# Antibody recognition of the nonpolar face of bacterial thioredoxin

## The chemical problem at the site

Thioredoxin is a small bacterial protein that reduces disulfide bonds in other proteins, using a pair of cysteines that follow an exposed tryptophan. The antibody studied here was modelled against the surface around that motif. The patch is uneven in character. W29, V58, A65, I66, I70, M71, I73, V89 and V92 offer nonpolar surface, while R62, E69 and E87 place charges among them, and the loops at S72 and G90 to L91 expose backbone polar groups. A binder therefore has to cover nonpolar side chains without leaving charges and backbone groups poorly matched.

No binding experiment was carried out: the structures and the effects reported below all came from a structure prediction model.

Target, thioredoxin: MIIELTKENFDREVLDARIPAMVDFWAAWCGPCRMIMSIIDELSVEYEGRVKIGKLNVDENRDIAIKYEIMSIPTLKFFKEGKVVDEIVGLVSKDVLKKKLEGMIGV

Starting antibody, heavy-chain and light-chain variable domains: VH: EVQLQQSGAELVRAGSSVKMSCKASGYDFDDYYINWVKQRPGQGLEWIGYILPLNGITKYNEKFKGKTTLTVDKSSSTAYMQLRSLTSEDSAVYFCARRPLFTDSGALQYWGQGTTLTVSS VL: DIQMTQTTSSLSASLGDRVTISCRASQDLYNRLNWYQQKPDGTVSLLIYYASKLQSGVPSRFSGSGSGTDYSLTISNLEQEDIATYFCQQFIYYRATFGGGTKLEIK

This is the structural model for those sequences.
């Protein structure tokens, strides 16, 4: 299940999470963002309970997007223990995303 | 219409500093990154760094860190680039260029006309 | 850093020709590649963004193609005004990198 992230819930859902999190930074005008969203939907089912998966609209949440230095979209930021530990910029394959997620679940 | 108007050509001595300007008009200055690009004859285009006027955040190409300072004056919608400890290798045309706050491509949509810097010994 | 290579530094063609300019990256750009035209007077303008999208106001005889590490700019009906130097550029991971440029001349 993909969590709709906003400035109101970001800290609770991502920074205070006890499991790793992946955040998809997107915008409605971004075609590649829609393509990667279908992959992220599949992964949200596959990694339920092991990784929190959320999305954040950069136009509606500019301050958070700027704080995490989002410039190119889509961008995926990977969080562990309240800190960014990795990122992917642009459209990538499901296999690339799965490798990143498996790495976060490990040590 | 979007315009980036750069200051005029500079002739300066080696060892000194120079500060050039990029005046923006036709858009909300705060909401767009200003990038700076160096072009020496025969060497192509080289990215220097950017500044976001909204909050003053900068990022520099490591090659130019220590050489370059990027600043803005929001009241005049003007971005500045200072180069210090000038050598002949700093002789080039310097461009400013604008990029949106968020982008799917990273493209520099609008460019200034360039400022020619000549460093004499 | 991502290295951008334009192996052809200079190209001559006749008016009306179809011209293709190549650009290679040292790693997958995921279509985050842009093309710029620099006229002889030094003026730089954006032609193509995101590998294949035409910038507003650019003639339709310009097109971009490619994926992964290999990208091309095509001019389908060369005109006198197309005398310029053409640069590819990527912007991934907070940094821009340009190709060395390809100078186009009319025979």
């Amino acid at each position: 299940m993909i969590i709709e992230l906003t400035k109101e819930n970001f800290d609770r859902e991502v920074l205070d999470a006890r499991i790793p999190a992946m955040v998809d930074f997107w915008a409605a005008w971004c075609g590649p963002c829609r393509m990667i969203m279908s992959i992220i939907d599949e992964l949200s089912v596959e990694y339920e309970g092991r990784v929190k998966i959320g999305k954040l609209n950069v136009d509606e949440n500019r301050d958070i997007a700027i704080k995490y230095e989002i410039m190119s979209i889509p961008t995926l930021k990977f969080f562990k223990e309240g800190k960014v530990v990795d990122e992917i910029v642009g459209l990538v394959s499901k296999d690339v995303l799965k490798k990143k997620l498996e790495g976060m679940i490990g040590v | 219409e979007v315009q980036l108007q750069q200051s005029g050509a500079e002739l300066v001595r080696a060892g000194s500093s120079v500060k050039m300007s990029c005046k923006a008009s036709g858009y909300d200055f705060d909401d767009y990154y200003i990038n700076w690009v160096k072009q020496r004859p025969g060497q192509g285009l080289e990215w220097i760094g950017y500044i976001l006027p909204l909050n003053g955040i900068t990022k520099y190409n490591e090659k130019f860190k220590g050489k370059t300072t990027l600043t803005v004056d929001k009241s005049s919608s003007t971005a500045y680039m200072q180069l210090r400890s000038l050598t002949s290798e700093d002789s080039a045309v310097y461009f400013c260029a604008r990029r949106p706050l968020f982008t799917d491509s990273g493209a520099l949509q609008y460019w200034g006309q360039g400022t020619t810097l000549t460093v004499s010994s | 850093d991502i290295q951008m290579t334009q192996t052809t530094s200079s190209l001559s063609a006749s008016l009306g020709d179809r011209v293709t300019i190549s650009c290679r990256a040292s790693q997958d750009l995921y279509n985050r590649l842009n093309w710029y035209q620099q006229k002889p007077d030094g003026t730089v303008s954006l032609l193509i963004y995101y590998a294949s999208k035409l910038q507003s106001g650019v003639p339709s005889r310009f097109s971009g193609s490619g994926s992964g590490t290999d990208y091309s700019l095509t001019i389908s009906n060369l005109e006198q005004e197309d005398i310029a130097t053409y640069f590819c550029q990527q912007f991934i991971y907070y940094r821009a990198t340009f190709g060395g440029g390809t100078k186009l001349e009319i025979k």

Residues are numbered sequentially along each chain. In the starting model, heavy-chain CDR-H3 crossed the centre of the patch, with F102 against W29, V58, A65 and I70. Heavy-chain D31 paired with target R62, and the light chain covered the region around V89 to V92. Each candidate below was compared with the current lead, which at the outset was the starting antibody.

## Heavy-chain CDR-H3 beside target I66

The first candidate carried the heavy-chain substitution L101K. It was a large predicted loss, and the starting antibody remained the current lead. L101 sits in CDR-H3, where its side chain rested against target I66. The model could not place the lysine with confidence. A likely reason is that a charged side chain is a poor replacement for leucine beside an aliphatic residue.

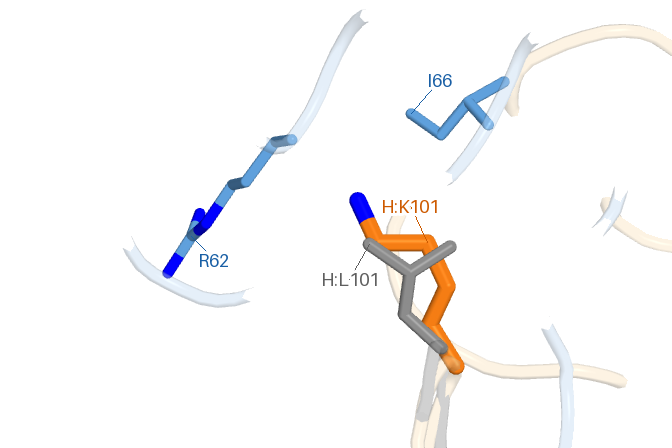
Heavy-chain L101K near target R62 and I66, with the old side chain in gray, the new one in orange and target residues in blue. These views use one predicted model apiece and draw its polar contacts as dashes; only those that persist from model to model count as bonds in the text.

The next candidate placed a large aromatic residue at the same position, heavy-chain L101W. It came out far behind in the prediction, and the lead did not change. Tryptophan, like leucine, is largely nonpolar, yet its position was also too uncertain to read contacts from. Its bulk may be the difficulty, since leucine is much smaller.

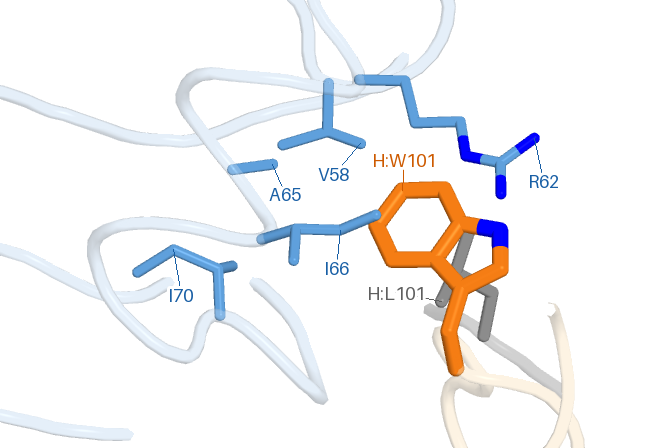
Heavy-chain L101W near target V58, R62, A65, I66 and I70.

## Light-chain CDR-L1 and CDR-L3 along target E87 to V92

In CDR-L1, the light-chain substitution Y30N was predicted to be beneficial, and the candidate became the current lead. Y30 had lain against target L91 and V92. N30 instead contacted G90 and L91, and its side chain formed a hydrogen bond to the backbone of L91. The smaller, polar asparagine probably suited this exposed backbone better than the tyrosine ring did.

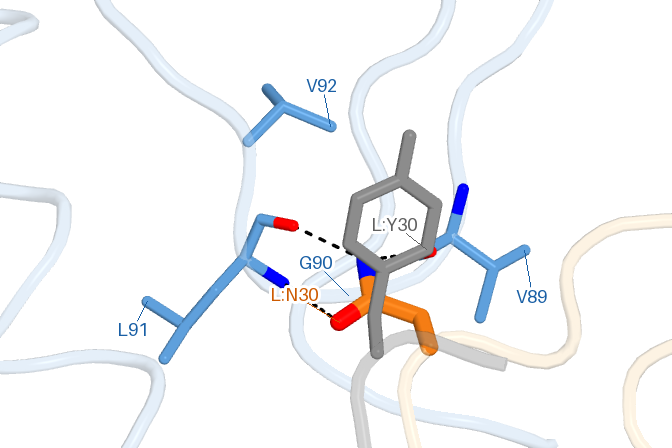
Light-chain Y30N near target V89, G90, L91 and V92.

Light-chain Y93K, in CDR-L3, was a predicted loss relative to the lead carrying N30, so it was not adopted. Y93 had packed against target V89. The lysine gave up that contact and formed a salt bridge with target E87. The new charge pairing apparently did not compensate for the lost aromatic contact.

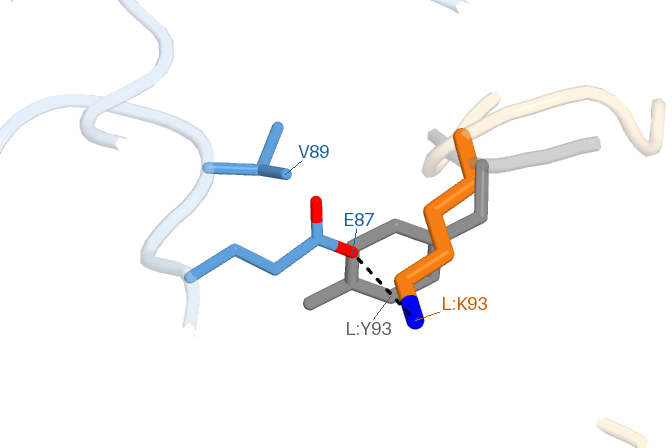
Light-chain Y93K near target E87 and V89.

At light-chain position 30, the substitution N30H came out behind in the prediction, and N30 was kept. The histidine retained only a marginal contact with target L91, without the asparagine's hydrogen bond to the backbone there or its contact with G90. The larger ring seems to have been a poorer match for this stretch, although histidine is also polar.

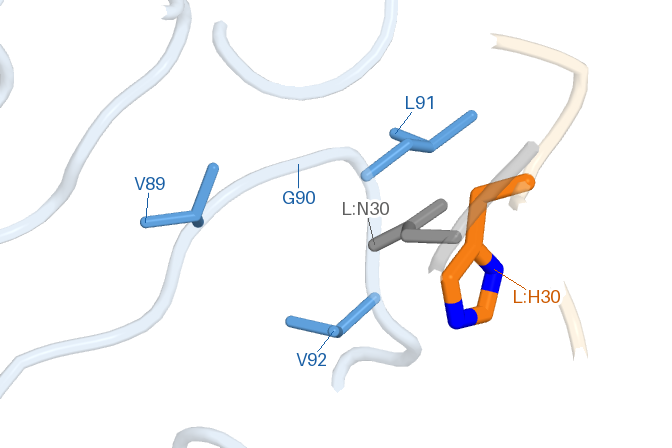
Light-chain N30H near target V89, G90, L91 and V92.

Light-chain Y93F removed only the tyrosine hydroxyl, and it too was predicted to be deleterious; the lead stood. F93 had no stable contact with the target, whereas Y93 had packed against V89. Away from the substitution, heavy-chain R99 lost its contact with target M71. The aromatic ring alone was evidently not enough, but Y93 had shown no hydrogen bond to the target, so the contacts do not explain why the hydroxyl mattered.

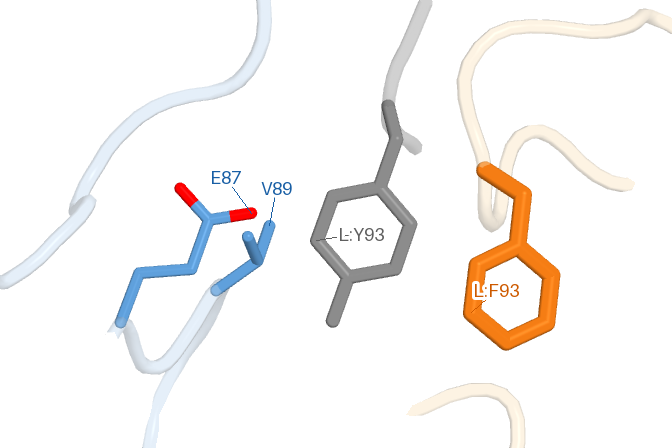
Light-chain Y93F near target E87 and V89.

The light-chain substitution N30S gave another predicted loss and was set aside. Serine is small and polar, as asparagine is, but S30 made only a slight contact with target L91, and the hydrogen bond to that residue's backbone was gone. Its shorter side chain may simply have offered too little reach.

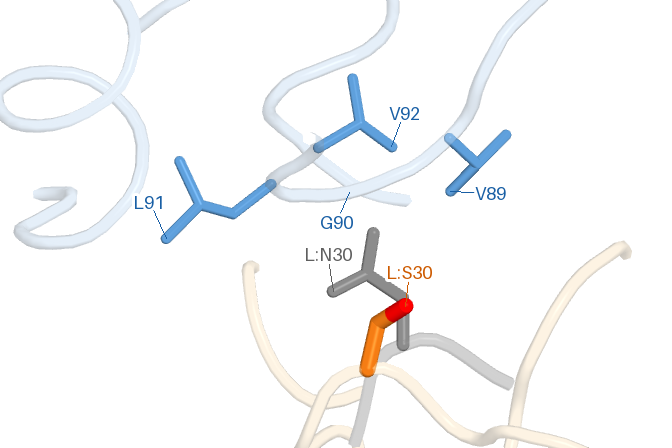
Light-chain N30S near target V89, G90, L91 and V92.

## Heavy-chain CDR-H2 and CDR-H1 over target R62 to M71

Heavy-chain L52F, in CDR-H2, was a large predicted loss, and the lead was unchanged. L52 had made no stable contact with the target, while F52 packed against I66. Light-chain Y94 also gained a hydrogen bond to the backbone of target E69. Both changes look favorable on paper, so the listed contacts do not account for the result.

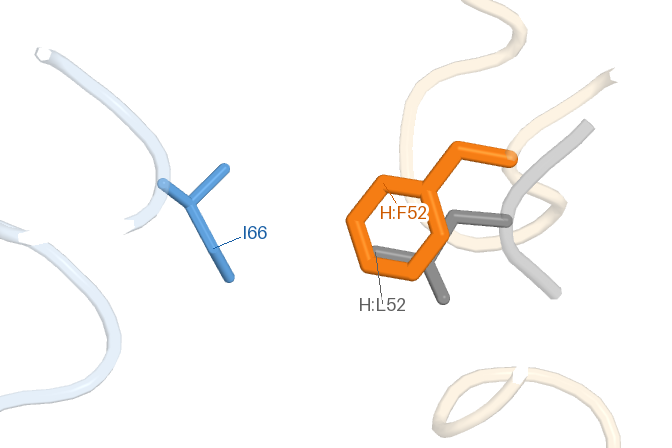
Heavy-chain L52F near target I66.

Also in CDR-H2, heavy-chain Y50N came out behind in the prediction, leaving Y50 in place. The tyrosine had packed against target M71, and the asparagine kept only a trace of that contact. Heavy-chain K59 gained a salt bridge with target E69, which did not offset the loss. A small polar side chain probably covers the nonpolar M71 less well than an aromatic one.

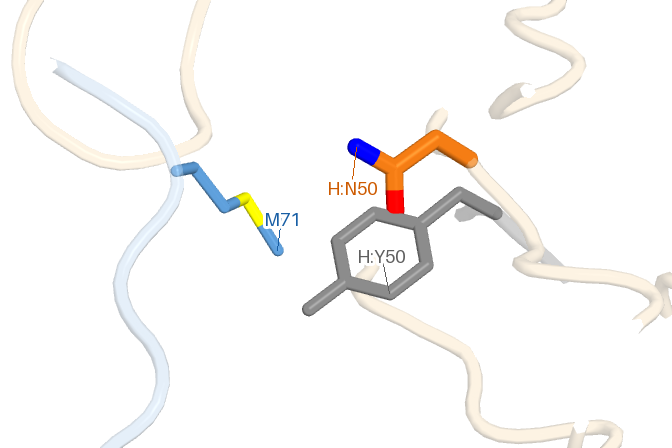
Heavy-chain Y50N near target M71.

In CDR-H1, heavy-chain D31E was predicted to be essentially neutral, and it was not carried forward. Both D31 and E31 formed a salt bridge with target R62. Elsewhere, heavy-chain F102 lost its contact with target W29. Preservation of the negative charge is the simplest explanation for so small an effect.

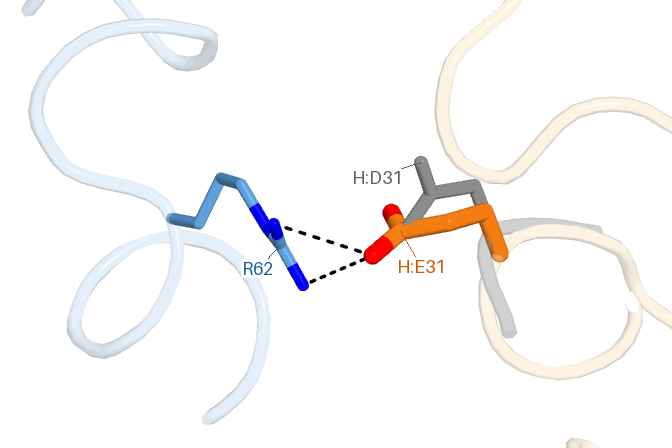
Heavy-chain D31E near target R62.

## Light-chain CDR-L1 and CDR-L3 near target S72 and V89

The light-chain substitution R32L, in CDR-L1, was a predicted gain, and it joined Y30N in the current lead. In the previous lead, the R32 side chain had hydrogen-bonded to the backbone of target I73. L32 packed against V89 instead. The change came with a cost nearby, as light-chain N30 lost its hydrogen bond to the backbone of L91. A nonpolar side chain may simply have been a better partner for V89 than a charged one.

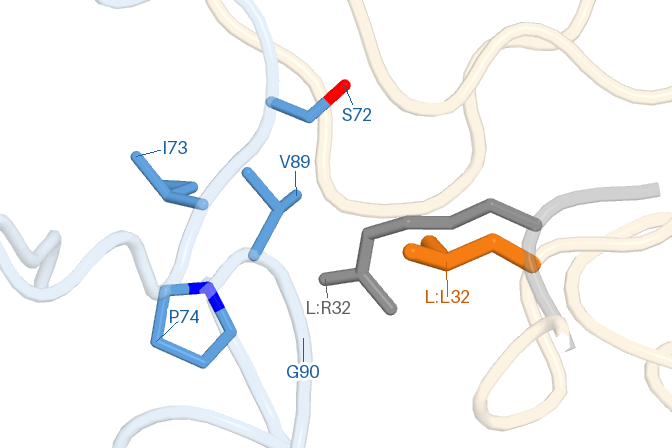
Light-chain R32L near target S72, I73, P74, V89 and G90.

Light-chain I92K, in CDR-L3, came out far behind in the prediction and was not retained. I92 had packed against target V89, and its backbone had hydrogen-bonded to S72. K92 had no stable contact with the target. The disturbance spread: light-chain F91 lost its packing on M71 and its backbone hydrogen bond to S72, and Y93 lost its contact with V89, while Y94 gained one with S72. Lysine's charge was probably ill suited to the nonpolar surface of V89.

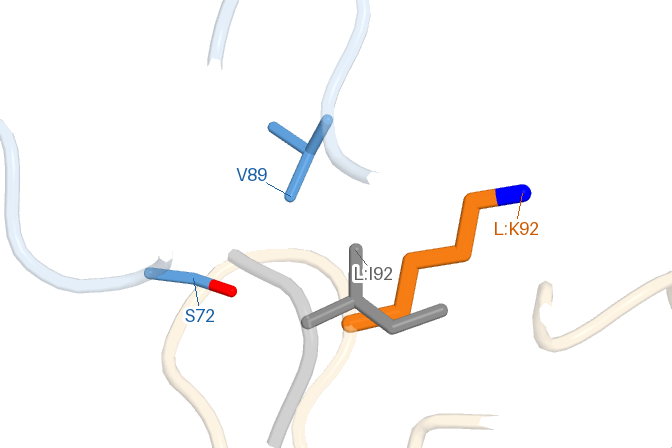
Light-chain I92K near target S72 and V89.

## Heavy-chain CDR-H3 and CDR-H1 from target W29 to R62

Heavy-chain L101T was predicted to be strongly deleterious, and L101 was retained. T101 still touched target I66, and heavy-chain F102 gained a contact there as well. On the light chain, however, F91 and I92 lost their backbone hydrogen bonds to S72, and Y93 lost its packing on V89. Threonine is shorter and more polar than leucine, so it probably filled this nonpolar position less well even while touching the same residue.

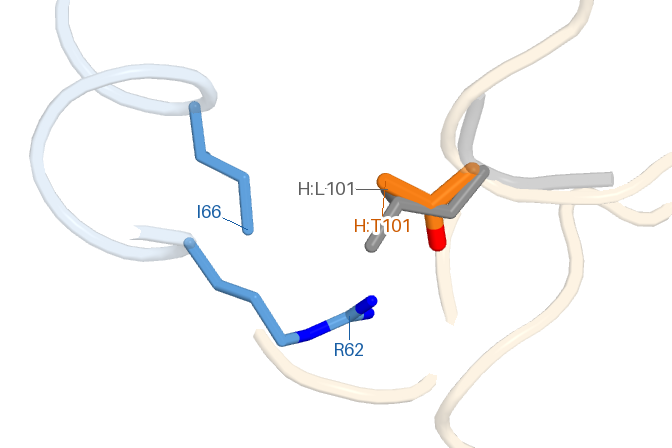
Heavy-chain L101T near target R62 and I66.

Farther along CDR-H3, heavy-chain D104L came out ahead in the prediction and became the current lead. D104 and L104 contacted the same target residues, W29, C30 and P32. With leucine present, the side chain of heavy-chain T103 gained a hydrogen bond to the backbone of M71, and the backbone of G106 gained one to S72. Heavy-chain Y33 lost its contact with M71, and light-chain F91 and I92 lost their backbone hydrogen bonds to S72. A nonpolar side chain probably matched W29 and P32 better than a charged one.

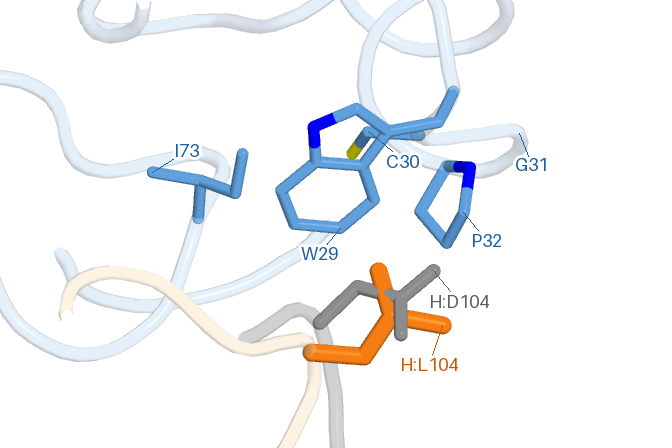
Heavy-chain D104L near target W29, C30, G31, P32 and I73.

Heavy-chain D31T, in CDR-H1, was a large predicted loss, and the lead was not replaced. The salt bridge between D31 and target R62 gave way to a faint contact from T31. Light-chain L32 gained packing on V89, but the backbone of heavy-chain G106 lost its hydrogen bond to S72. Threonine has no charge to pair with R62, which plausibly accounts for much of the effect.

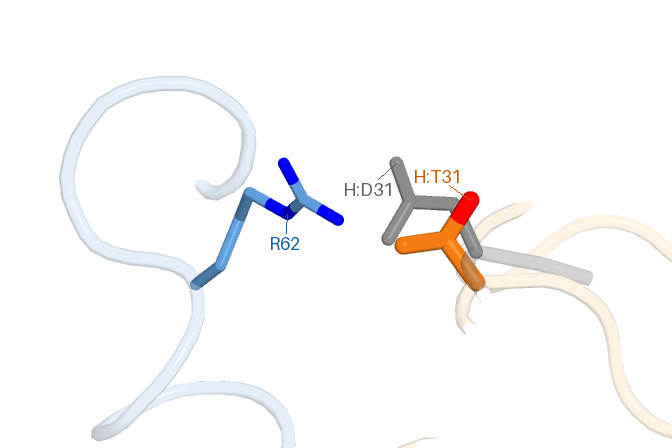
Heavy-chain D31T near target R62.

## The assembled interface

The overall best design combined heavy-chain D104L with light-chain Y30N and R32L, and was predicted to be far better than the starting antibody. In its confidently modelled interface, heavy-chain F102 packed against W29, V58, R62, A65 and I70, L104 covered W29, C30 and P32, and D31 held R62. Light-chain N30 now hydrogen-bonded through its side chain to the backbone of V89.

Final antibody, heavy-chain and light-chain variable domains: VH: EVQLQQSGAELVRAGSSVKMSCKASGYDFDDYYINWVKQRPGQGLEWIGYILPLNGITKYNEKFKGKTTLTVDKSSSTAYMQLRSLTSEDSAVYFCARRPLFTLSGALQYWGQGTTLTVSS VL: DIQMTQTTSSLSASLGDRVTISCRASQDLNNLLNWYQQKPDGTVSLLIYYASKLQSGVPSRFSGSGSGTDYSLTISNLEQEDIATYFCQQFIYYRATFGGGTKLEIK

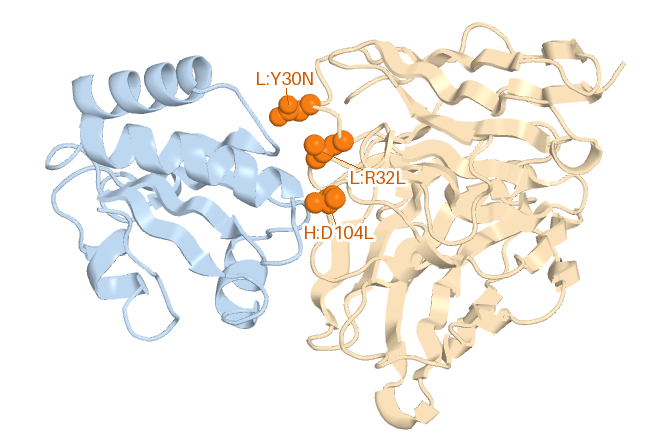
The whole final complex, with the target in pale blue, the antibody in pale orange and the side chains that differ from the start as orange spheres.

## What this site wants from a binder

The predictions favored a nonpolar core with charge confined to particular points. Heavy-chain position 101 called for leucine: lysine, tryptophan and threonine all fared far worse, so neither charge, greater bulk nor a shorter polar side chain was a good substitute. Leucine was also favored over aspartate at 104, facing W29 and P32, and tyrosine over asparagine at 50, against M71. At 52, leucine was preferred to phenylalanine, a warning that an added contact need not bring a predicted gain.

Heavy-chain position 31 favored an acid opposite R62, with aspartate and glutamate nearly equivalent and threonine much worse.

On the light chain, asparagine was favored at 30 over tyrosine, histidine and serine, although its backbone partner shifted between models. Around V89, the predictions favored leucine over arginine at 32, isoleucine over lysine at 92, and tyrosine over both lysine and phenylalanine at 93. Lysine is best avoided at 92 and 93, even with E87 within reach of the latter. The advice is firmest at positions 30, 93 and 101, and at 31, where several side chains were compared; elsewhere it rests on a single substitution.